# A helical minibinder on a GIN domain

The surface under this binder was a patchwork of strands and loops, with exposed hydrophobic side chains among glycines and charged residues. It belonged to a putative auto-transporter adhesin head GIN domain-containing protein from Bdelloidea.

The target sequence: MFMPDLPPLHPRVPSSSNSLLTRETHTFTTRSFTKINLSGGPFNVKLYHNKNSNDNYTSVEVEAEQSLHKLISIDIIQNDILTIRMIENLNLNNNHTNITLIIIYRELTELYIDGLINVQCVNQIQTHMFRLHHRGTGSIKLKLHVNILDAYLHSIGRIKLCGQVNDDAILKSLGVGDVDCRNLLTKKINVISSGIGNIYITAIDEINITLSGIGTVYYSGPLKQQIKTGLGNIMEMPINDQQIFNQDLD

The starting binder, three helices in 91 residues: SLAEDYERTFESLIEELEESGASAEELQESYDYAEDKLDGSIRDLRKRIKEAGFESEKRELRAIIRAQEDFLRGFKRIVRDRAEEEEAARQ

Co-folded model of the target and the binder:
């Protein structure tokens, strides 16, 4: 492949259709959420943490071709779960589906992703416990400052988590692609992998790895337990792979 | 078995890809990434087959390779079908 590392889903090719992008903003001044459920896609999602203690502003801004807005369902269910999904889509294969979601939140404890969805955060997610559930395809790039991380990854794509987990992290990976957490400083981490690809992790006090998949788990820190029942390898991370790239995730 | 586990994972991913509203270009990008990773895995598994001492071990490794190859073929078909649908719509 001439360009195997092309940016996912960001390059746009103008079409002959009337494809001016429009923006719709959904504000939730009387309702709140701490969980986000994204399904379907294709979505490009940007997460903004509203840290202002005097402001309860939360919103979803949808940037899409005008005809697509009606196919995107946005609702808060169970008084706590912001749910965004494609209703049904018979025409997204016309190469002018370019849907950007900008989500401003106050507190985020759970992110559930099921579809062709790319997610990045603009600033860090700060909470006590954060749960990440990823199915489908797409890239995820998150910066975390949490005490407990629970990540379940059953997807095709690149996953990059950075920042800090002050106590425990659990990472379960069953998909295809690399899971790069070398710049996620954890205290203790348990990795359970049955997927394909490389996993990079860092912990201060304790690393436990159960590997039944293919590919290599690269670790930095005290390896306390390893169980290898599959065909992959477990290796200490080479110095060159331990580099931290702060400028990649502001 | 490992082969059965991979088959279940790949079948789920294929179903999600078929239901996706993504463009052929977006699906092609995802396919290229998956192909790169699985080609590397398949090459490694073929090397392990040559080094294996038992036929039962070779059989399991071949089953795993087949599951990965079947997934890539299914994914490629989805990308191709979507591209053909888009070309027909432009005419």
């Amino acid at each position: 492949m001439f360009m195997p590392d092309l940016p996912p889903l960001h390059p746009r090719v103008p079409s002959s259709s009337n494809s001016l992008l429009t923006r719709e903003t959904h504000t939730f001044t009387t309702r709140s959420f701490t969980k986000i459920n994204l399904s379907g896609g294709p979505f490009n999602v940007k997460l903004y943490h509203n840290k202002n203690s005097n402001d309860n502003y939360t919103s979803v801004e949808v940037e899409a071709e005008q005809s697509l807005h009606k196919l995107i369902s946005i609702d808060i269910i169970q008084n706590d779960i912001l749910t965004i999904r494609m209703i049904e889509n018979l025409n997204l294969n016309n190469n002018h589906t370019n849907i950007t979601l900008i989500i401003i939140y106050r507190e985020l404890t759970e992110l559930y992703i099921d579809g062709l969805i790319n997610v990045q955060c603009v600033n860090q997610i700060q909470t006590h416990m954060f749960r990440l559930h990823h199915r489908g395809t797409g890239s995820i790039k998150l910066k975390l400052h949490v005490n407990i991380l629970d990540a379940y990854l059953h997807s095709i794509g690149r996953i990059k988590l950075c920042g800090q987990v002050n106590d425990d992290a659990i990472l379960k990976s069953l998909g295809v692609g690399d899971v790069d957490c070398r710049n996620l400083l954890t205290k203790k981490i348990n990795v359970i992998s049955s997927g394909i690809g490389n996993i990079y992790i860092t912990a201060i006090d304790e690393i436990n790895i159960t590997l039944s998949g293919i590919g290599t788990v690269y670790y930095s820190g005290p390896l306390k337990q390893q169980i290898k029942t599959g065909l992959g390898n477990i290796m200490e991370m080479p110095i060159n792979d331990q580099q931290i790239f702060n400028q990649d995730l502001d | 078995s490992l082969a059965e586990d991979y088959e279940r994972t790949f079948e789920s991913l294929i179903e999600e890809l078929e239901e996706s509203g993504a463009s052929a270009e977006e699906l092609q990008e995802s396919y290229d990434y998956a192909e790169d990773k699985l080609d590397g895995s398949i090459r490694d598994l073929r090397k392990r087959i040559k080094e294996a001492g038992f036929e039962s071990e070779k059989r399991e490794l071949r089953a795993i390779i087949r599951a990965q190859e079947d997934f890539l073929r299914g994914f490629k078909r989805i990308v191709r079908d979507r591209a053909e649908e888009e070309e027909a719509a432009r005419q």

Every structure and every effect on binding was computed, and none was measured. Each variant was compared with the template, meaning the best design up to that point, and all substitutions were in the binder.

## S12Y, E26Q and A89Y

After S12Y, E26Q and A89Y, the binder showed a predicted gain in affinity over the starting design. On helix 1, Ser12 had hydrogen-bonded to target Arg135, whereas Tyr12 lay against that arginine and bonded to target Asp114. Binder Glu16 lost its salt bridge to the same arginine.

On helix 2, Glu26 had rested on target Pro42, and Gln26 bonded to the backbone of target Thr97. On helix 3, Ala89 had grazed target Asn94, and Tyr89 found no lasting partner. No single substitution could take the credit, and all three entered the template.

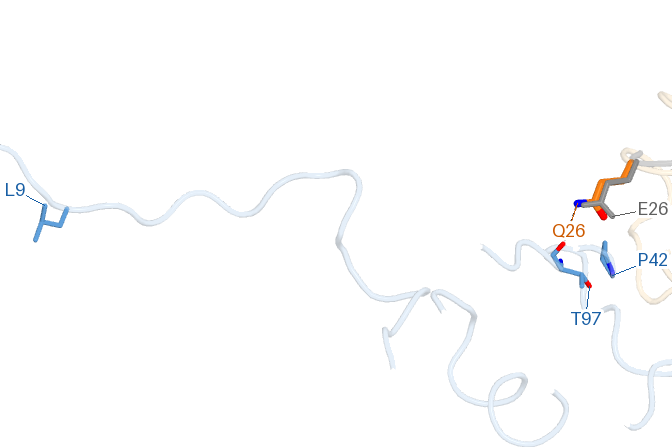
E26Q beside target Pro42 and Thr97, with the old side chain gray, the new one orange and target residues blue. Here and below, any dashes link polar atoms that lie close in one sampled model; the description keeps to bonds found in a majority of the models.

## Y6S and R48T

My read on the prediction for Y6S and R48T: probably no real difference. Binder Tyr6 had covered target Ile196 and hydrogen-bonded to the backbone of target Ser194, and serine did neither. Binder Arg48 had held target Leu231 through packing and a backbone hydrogen bond, while threonine hardly reached it. The contacts did not explain why these losses cost so little. The template stayed.

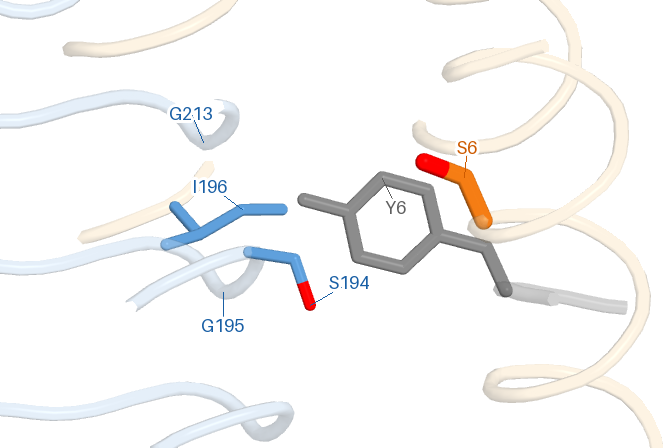
Y6S with target Ser194, Gly195, Ile196 and Gly213.

## E19L

For the E19L variant, the modelled strength of binding persisted. Glu19, on helix 1, had only brushed target Asn89 and Leu90, and leucine settled against nothing. Apparently it had no hydrophobic surface within easy reach. The template kept glutamate.

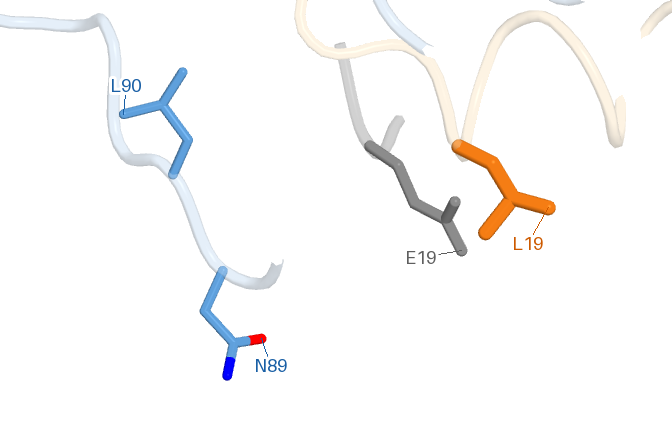
E19L near target Asn89 and Leu90.

## E16W and G21Q

After E16W and G21Q, computed affinity was level with the template. Binder Glu16 had put a negative charge beside target Asp114. Tryptophan hydrogen-bonded to that aspartate and spread over target Gly115, Leu116 and Gly136. In the binder's loop, Gly21 had skimmed target Gly41, Pro42 and Thr97, and Gln21 leaned on target Asn89. The added contacts brought no net benefit, and neither substitution was kept.

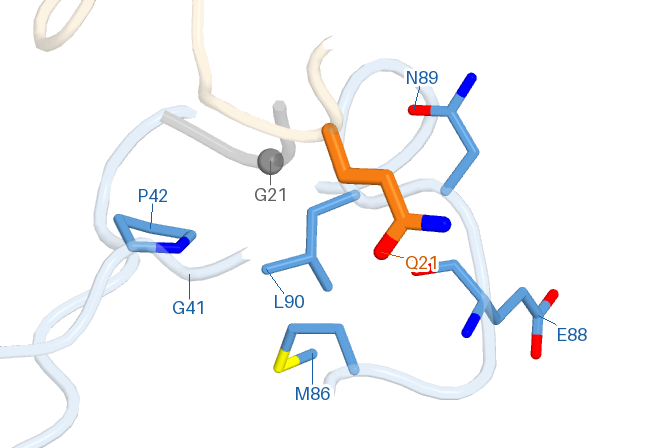
G21Q among target residues including Gly41, Pro42 and Asn89.

## Y6F and E16S

The prediction for Y6F and E16S read as a large gain in affinity. Without its hydroxyl, the ring at binder position 6 gave up the bond to target Ser194 and extended from target Ile196 onto Gly195 and Ile214, a nonpolar patch suited to phenylalanine. Ser16 made only glancing contact, but it removed the charge beside target Asp114.

Nearby, binder Tyr12, Leu13 and Leu17 gained packing with target His154, Ser155 and Thr137, respectively, suggesting that helix 1 sat more snugly. This comparison could not divide the credit, and both substitutions joined the template.

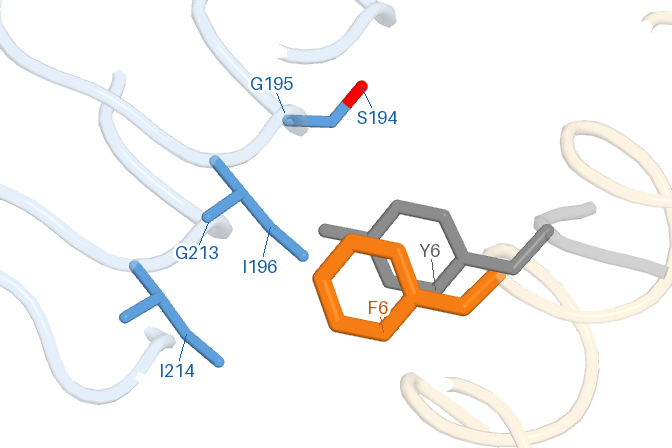
Y6F with target Ser194, Gly195, Ile196 and Ile214.

## F6L and Y89A

For the variant with F6L and Y89A, expected binding strength held steady. Of phenylalanine's partners, Leu6 retained only target Ile196. Binder Tyr89, which in this template touched target Leu92 and hydrogen-bonded to target Asn93, became an alanine that scarcely met the asparagine. Neither ring seemed indispensable, though the template retained both.

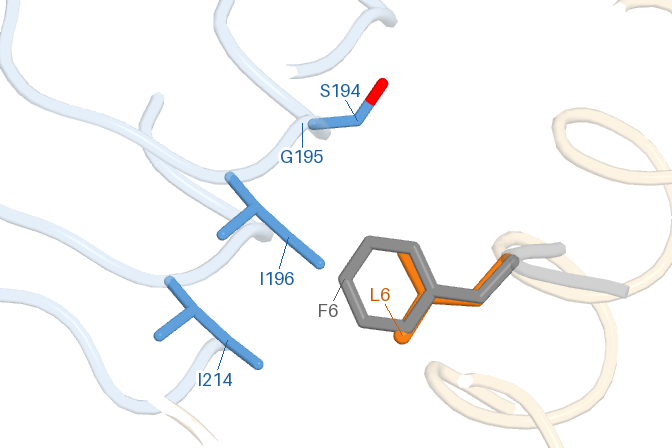
F6L with target Gly195, Ile196 and Ile214.

## L17I, A22K and L38F

After L17I, A22K and L38F, the binder suffered a large predicted loss in affinity. Binder Leu17 had rested on target Thr137, loop residue Ala22 on target Leu116, and Leu38 of helix 2 on target Val176 and Ile196. The variant could not be placed reliably, so there were no new contacts to interpret. Altered branching, a long charged chain or a bulky ring might each have spoiled a close fit. All three were dropped.

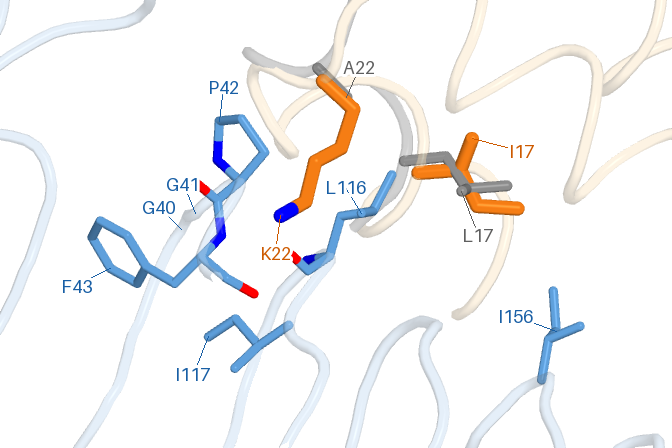
A22K and L17I near target Pro42, Leu116 and Ile156, with the variant laid onto the template's pose.

## G21I, Y33M and E85L

My read on the calculation for G21I, Y33M and E85L: a large loss in affinity. Tyr33, on helix 2, had lain across target Gly157, Arg158 and Gly177 and bonded to the backbone of target Asp178. Binder Gly21 had lightly touched target Pro42 and Thr97, and binder Glu85 had met target Leu92.

Again, no trustworthy pose emerged. Losing tyrosine's flat ring and hydroxyl was a plausible cause, but so was replacing a flexible loop glycine. The template stood.

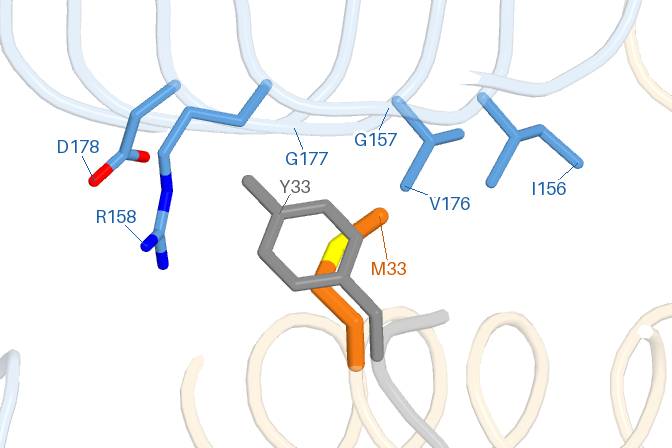
Y33M with target Gly157, Arg158, Gly177 and Asp178.

## F71V

For the F71V variant, the predicted strength of binding shrank. Phe71 had reached from helix 3 to target Ile156. With valine, the binder shifted and that position met target Ile214 instead. Some new packing appeared, but binder Ala22 and Gln26 left target Leu116 and Pro42. The large ring probably helped seat the binder, and it remained in the template.

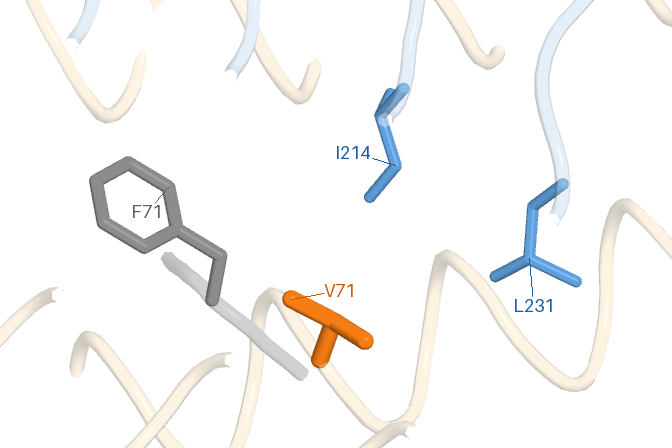
F71V near target Ile214 and Leu231, with the old binder laid onto the new pose.

## T9S

After T9S, the binder gained computed affinity over the template. Thr9, on helix 1, had made only faint contact with target His154 and Leu174. Ser9 hydrogen-bonded to that histidine through both backbone and side chain, and also to the leucine's backbone. Removing a methyl group presumably let the polar groups approach more closely. Binder Leu2 also picked up target Leu231, while binder Gln26 released target Thr97. T9S was carried forward.

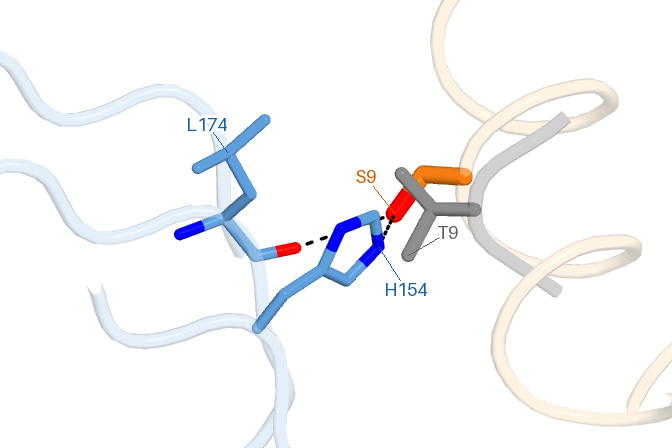
T9S beside target His154 and Leu174.

## Y12E

The modelling of Y12E pointed to a large loss in affinity. Binder Tyr12 had lain against target Arg135 and His154, with its backbone bonded to the arginine. Glutamate hardly engaged either, the pose moved, and binder Glu15 lost its salt bridge to target Arg135. An acid near an arginine looked attractive, but this site seemed to prefer a broad aromatic face. Tyrosine stayed.

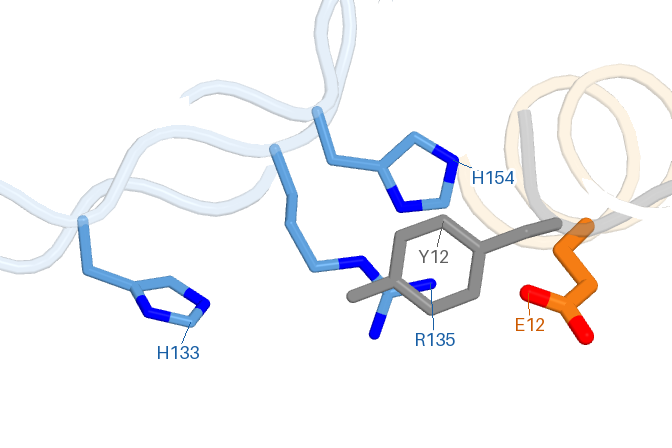
Y12E with target His133, Arg135 and His154.

## K37L and L61Y

For the variant with K37L and L61Y, expected binding weakened. Lys37, on helix 2, had laid its chain on target Val176 and paired its charge with target Asp178. Leucine preserved only the packing, and neighbouring binder Leu38 lost touch with that valine. On helix 3, position 61 contacted target Leu231 with either side chain. The missing salt bridge was the likelier cause, although it was not isolated. Neither substitution was adopted.

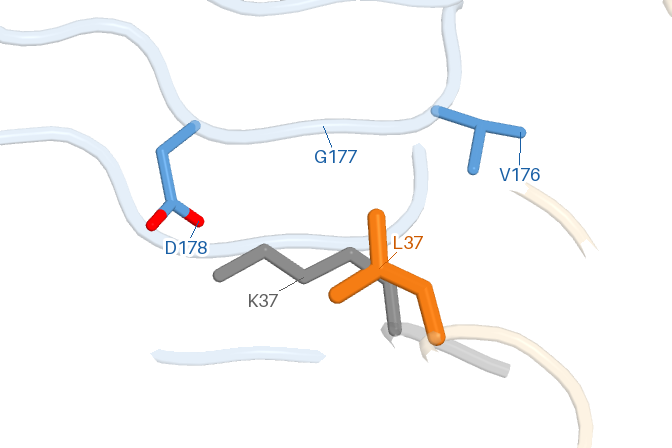
K37L beside target Val176, Gly177 and Asp178.

## S16E

After S16E, predicted affinity fell below the template's. Binder Ser16 had by now been hydrogen-bonding to target Asp114 and touching target Arg135. Glutamate reached target Gly136 and bonded to the backbone of target Gly115, but it restored the negative charge beside the aspartate.

This reversal showed that serine mattered in its own right, and it was retained. Since neutral tryptophan had brought no gain alongside G21Q, I inferred that small size might count as well as avoiding repulsion.

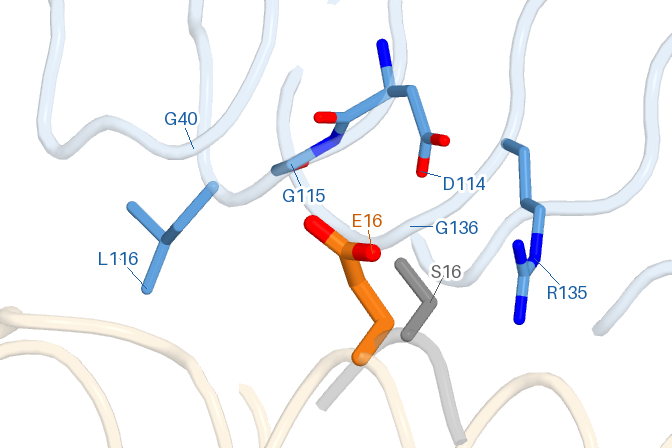
S16E with target Asp114, Gly115, Arg135 and Gly136.

## Y12R, L17K and E85R

My read on the prediction for Y12R, L17K and E85R: a large drop in affinity. Arg12 lost tyrosine's hold on target Arg135 and His154, perhaps partly through repulsion between the arginines. Lys17 traded leucine's contact with target Thr137 for packing and a backbone hydrogen bond at target Gly136. Binder position 85 had no stable partner before or after.

The binder shifted, gaining contact with target Val176 and losing the hydrogen bonds of its own Ser9. The result echoed Y12E, though L17K could also have contributed. The template was unchanged.

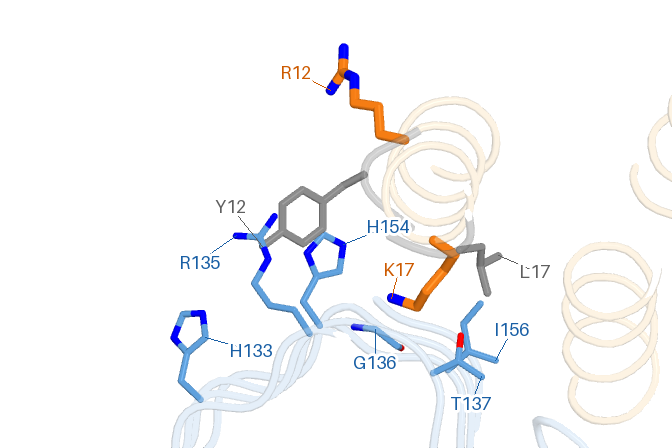
L17K and Y12R with target Arg135, Gly136, Thr137 and His154.

## L2Q, D44V and Y89A

For the variant with L2Q, D44V and Y89A, computed binding strength stayed about the same. Binder position 2 exchanged packing on target Leu231 for a hydrogen bond to the backbone of target Ser212. Position 44, on helix 2, remained unengaged, and Ala89 gave up tyrosine's contact with target Leu92. These positions appeared tolerant, and none of the substitutions was kept.

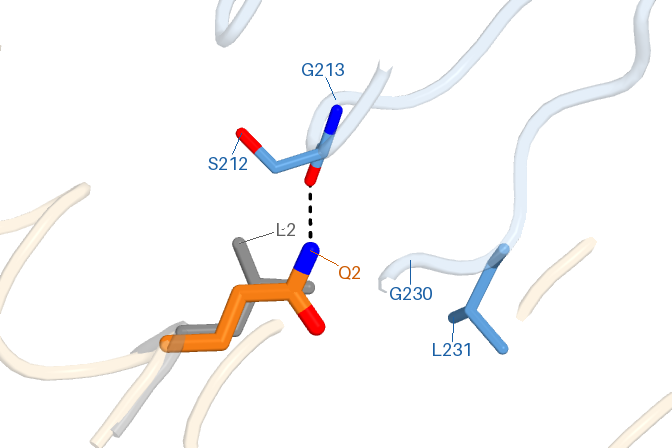
L2Q near target Ser212, Gly213, Gly230 and Leu231.

## Y6F, T9S, S12Y, E16S, E26Q and A89Y together

The best design overall carried these six substitutions. It was predicted to bind far better than the start, with a confidently modelled interface.

Its sequence: SLAEDFERSFEYLIESLEESGASAEQLQESYDYAEDKLDGSIRDLRKRIKEAGFESEKRELRAIIRAQEDFLRGFKRIVRDRAEEEEAYRQ

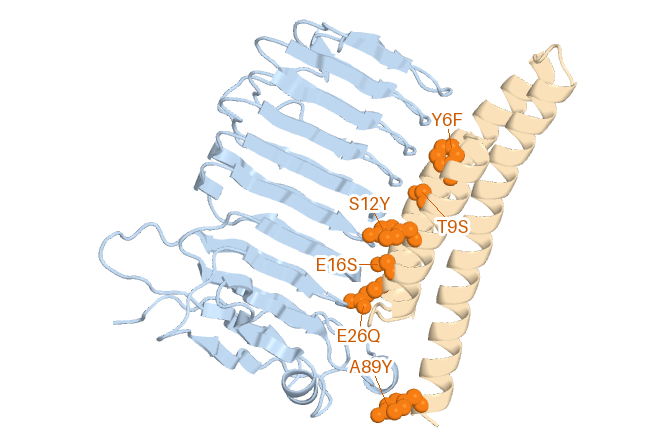
The whole complex, with the target pale blue, the binder pale orange and side chains that differ from the start as orange spheres.

## What the predictions favored

On binder helix 1, the clearest preferences were aromatic Tyr12 against target Arg135 and His154, small polar Ser9 beside target His154 and Leu174, and small neutral Ser16 beside target Asp114. Position 6 accepted phenylalanine or leucine over target Ile196. On helix 3, the large ring of Phe71, on target Ile156, was favored over valine.

Combined substitutions gave less direct support for keeping binder Tyr33 across target Gly157 and Gly177, positive Lys37 by target Asp178, and the nonpolar contacts of binder Leu17, Ala22 and Leu38. Binder positions 2, 19, 44 and 89 seemed permissive.

The predictions argued against glutamate at binder positions 12 and 16 and against shrinking position 71. More tentatively, they disfavored positive charge at positions 12, 17 and 22 and extra bulk in the close-fitting nonpolar contacts.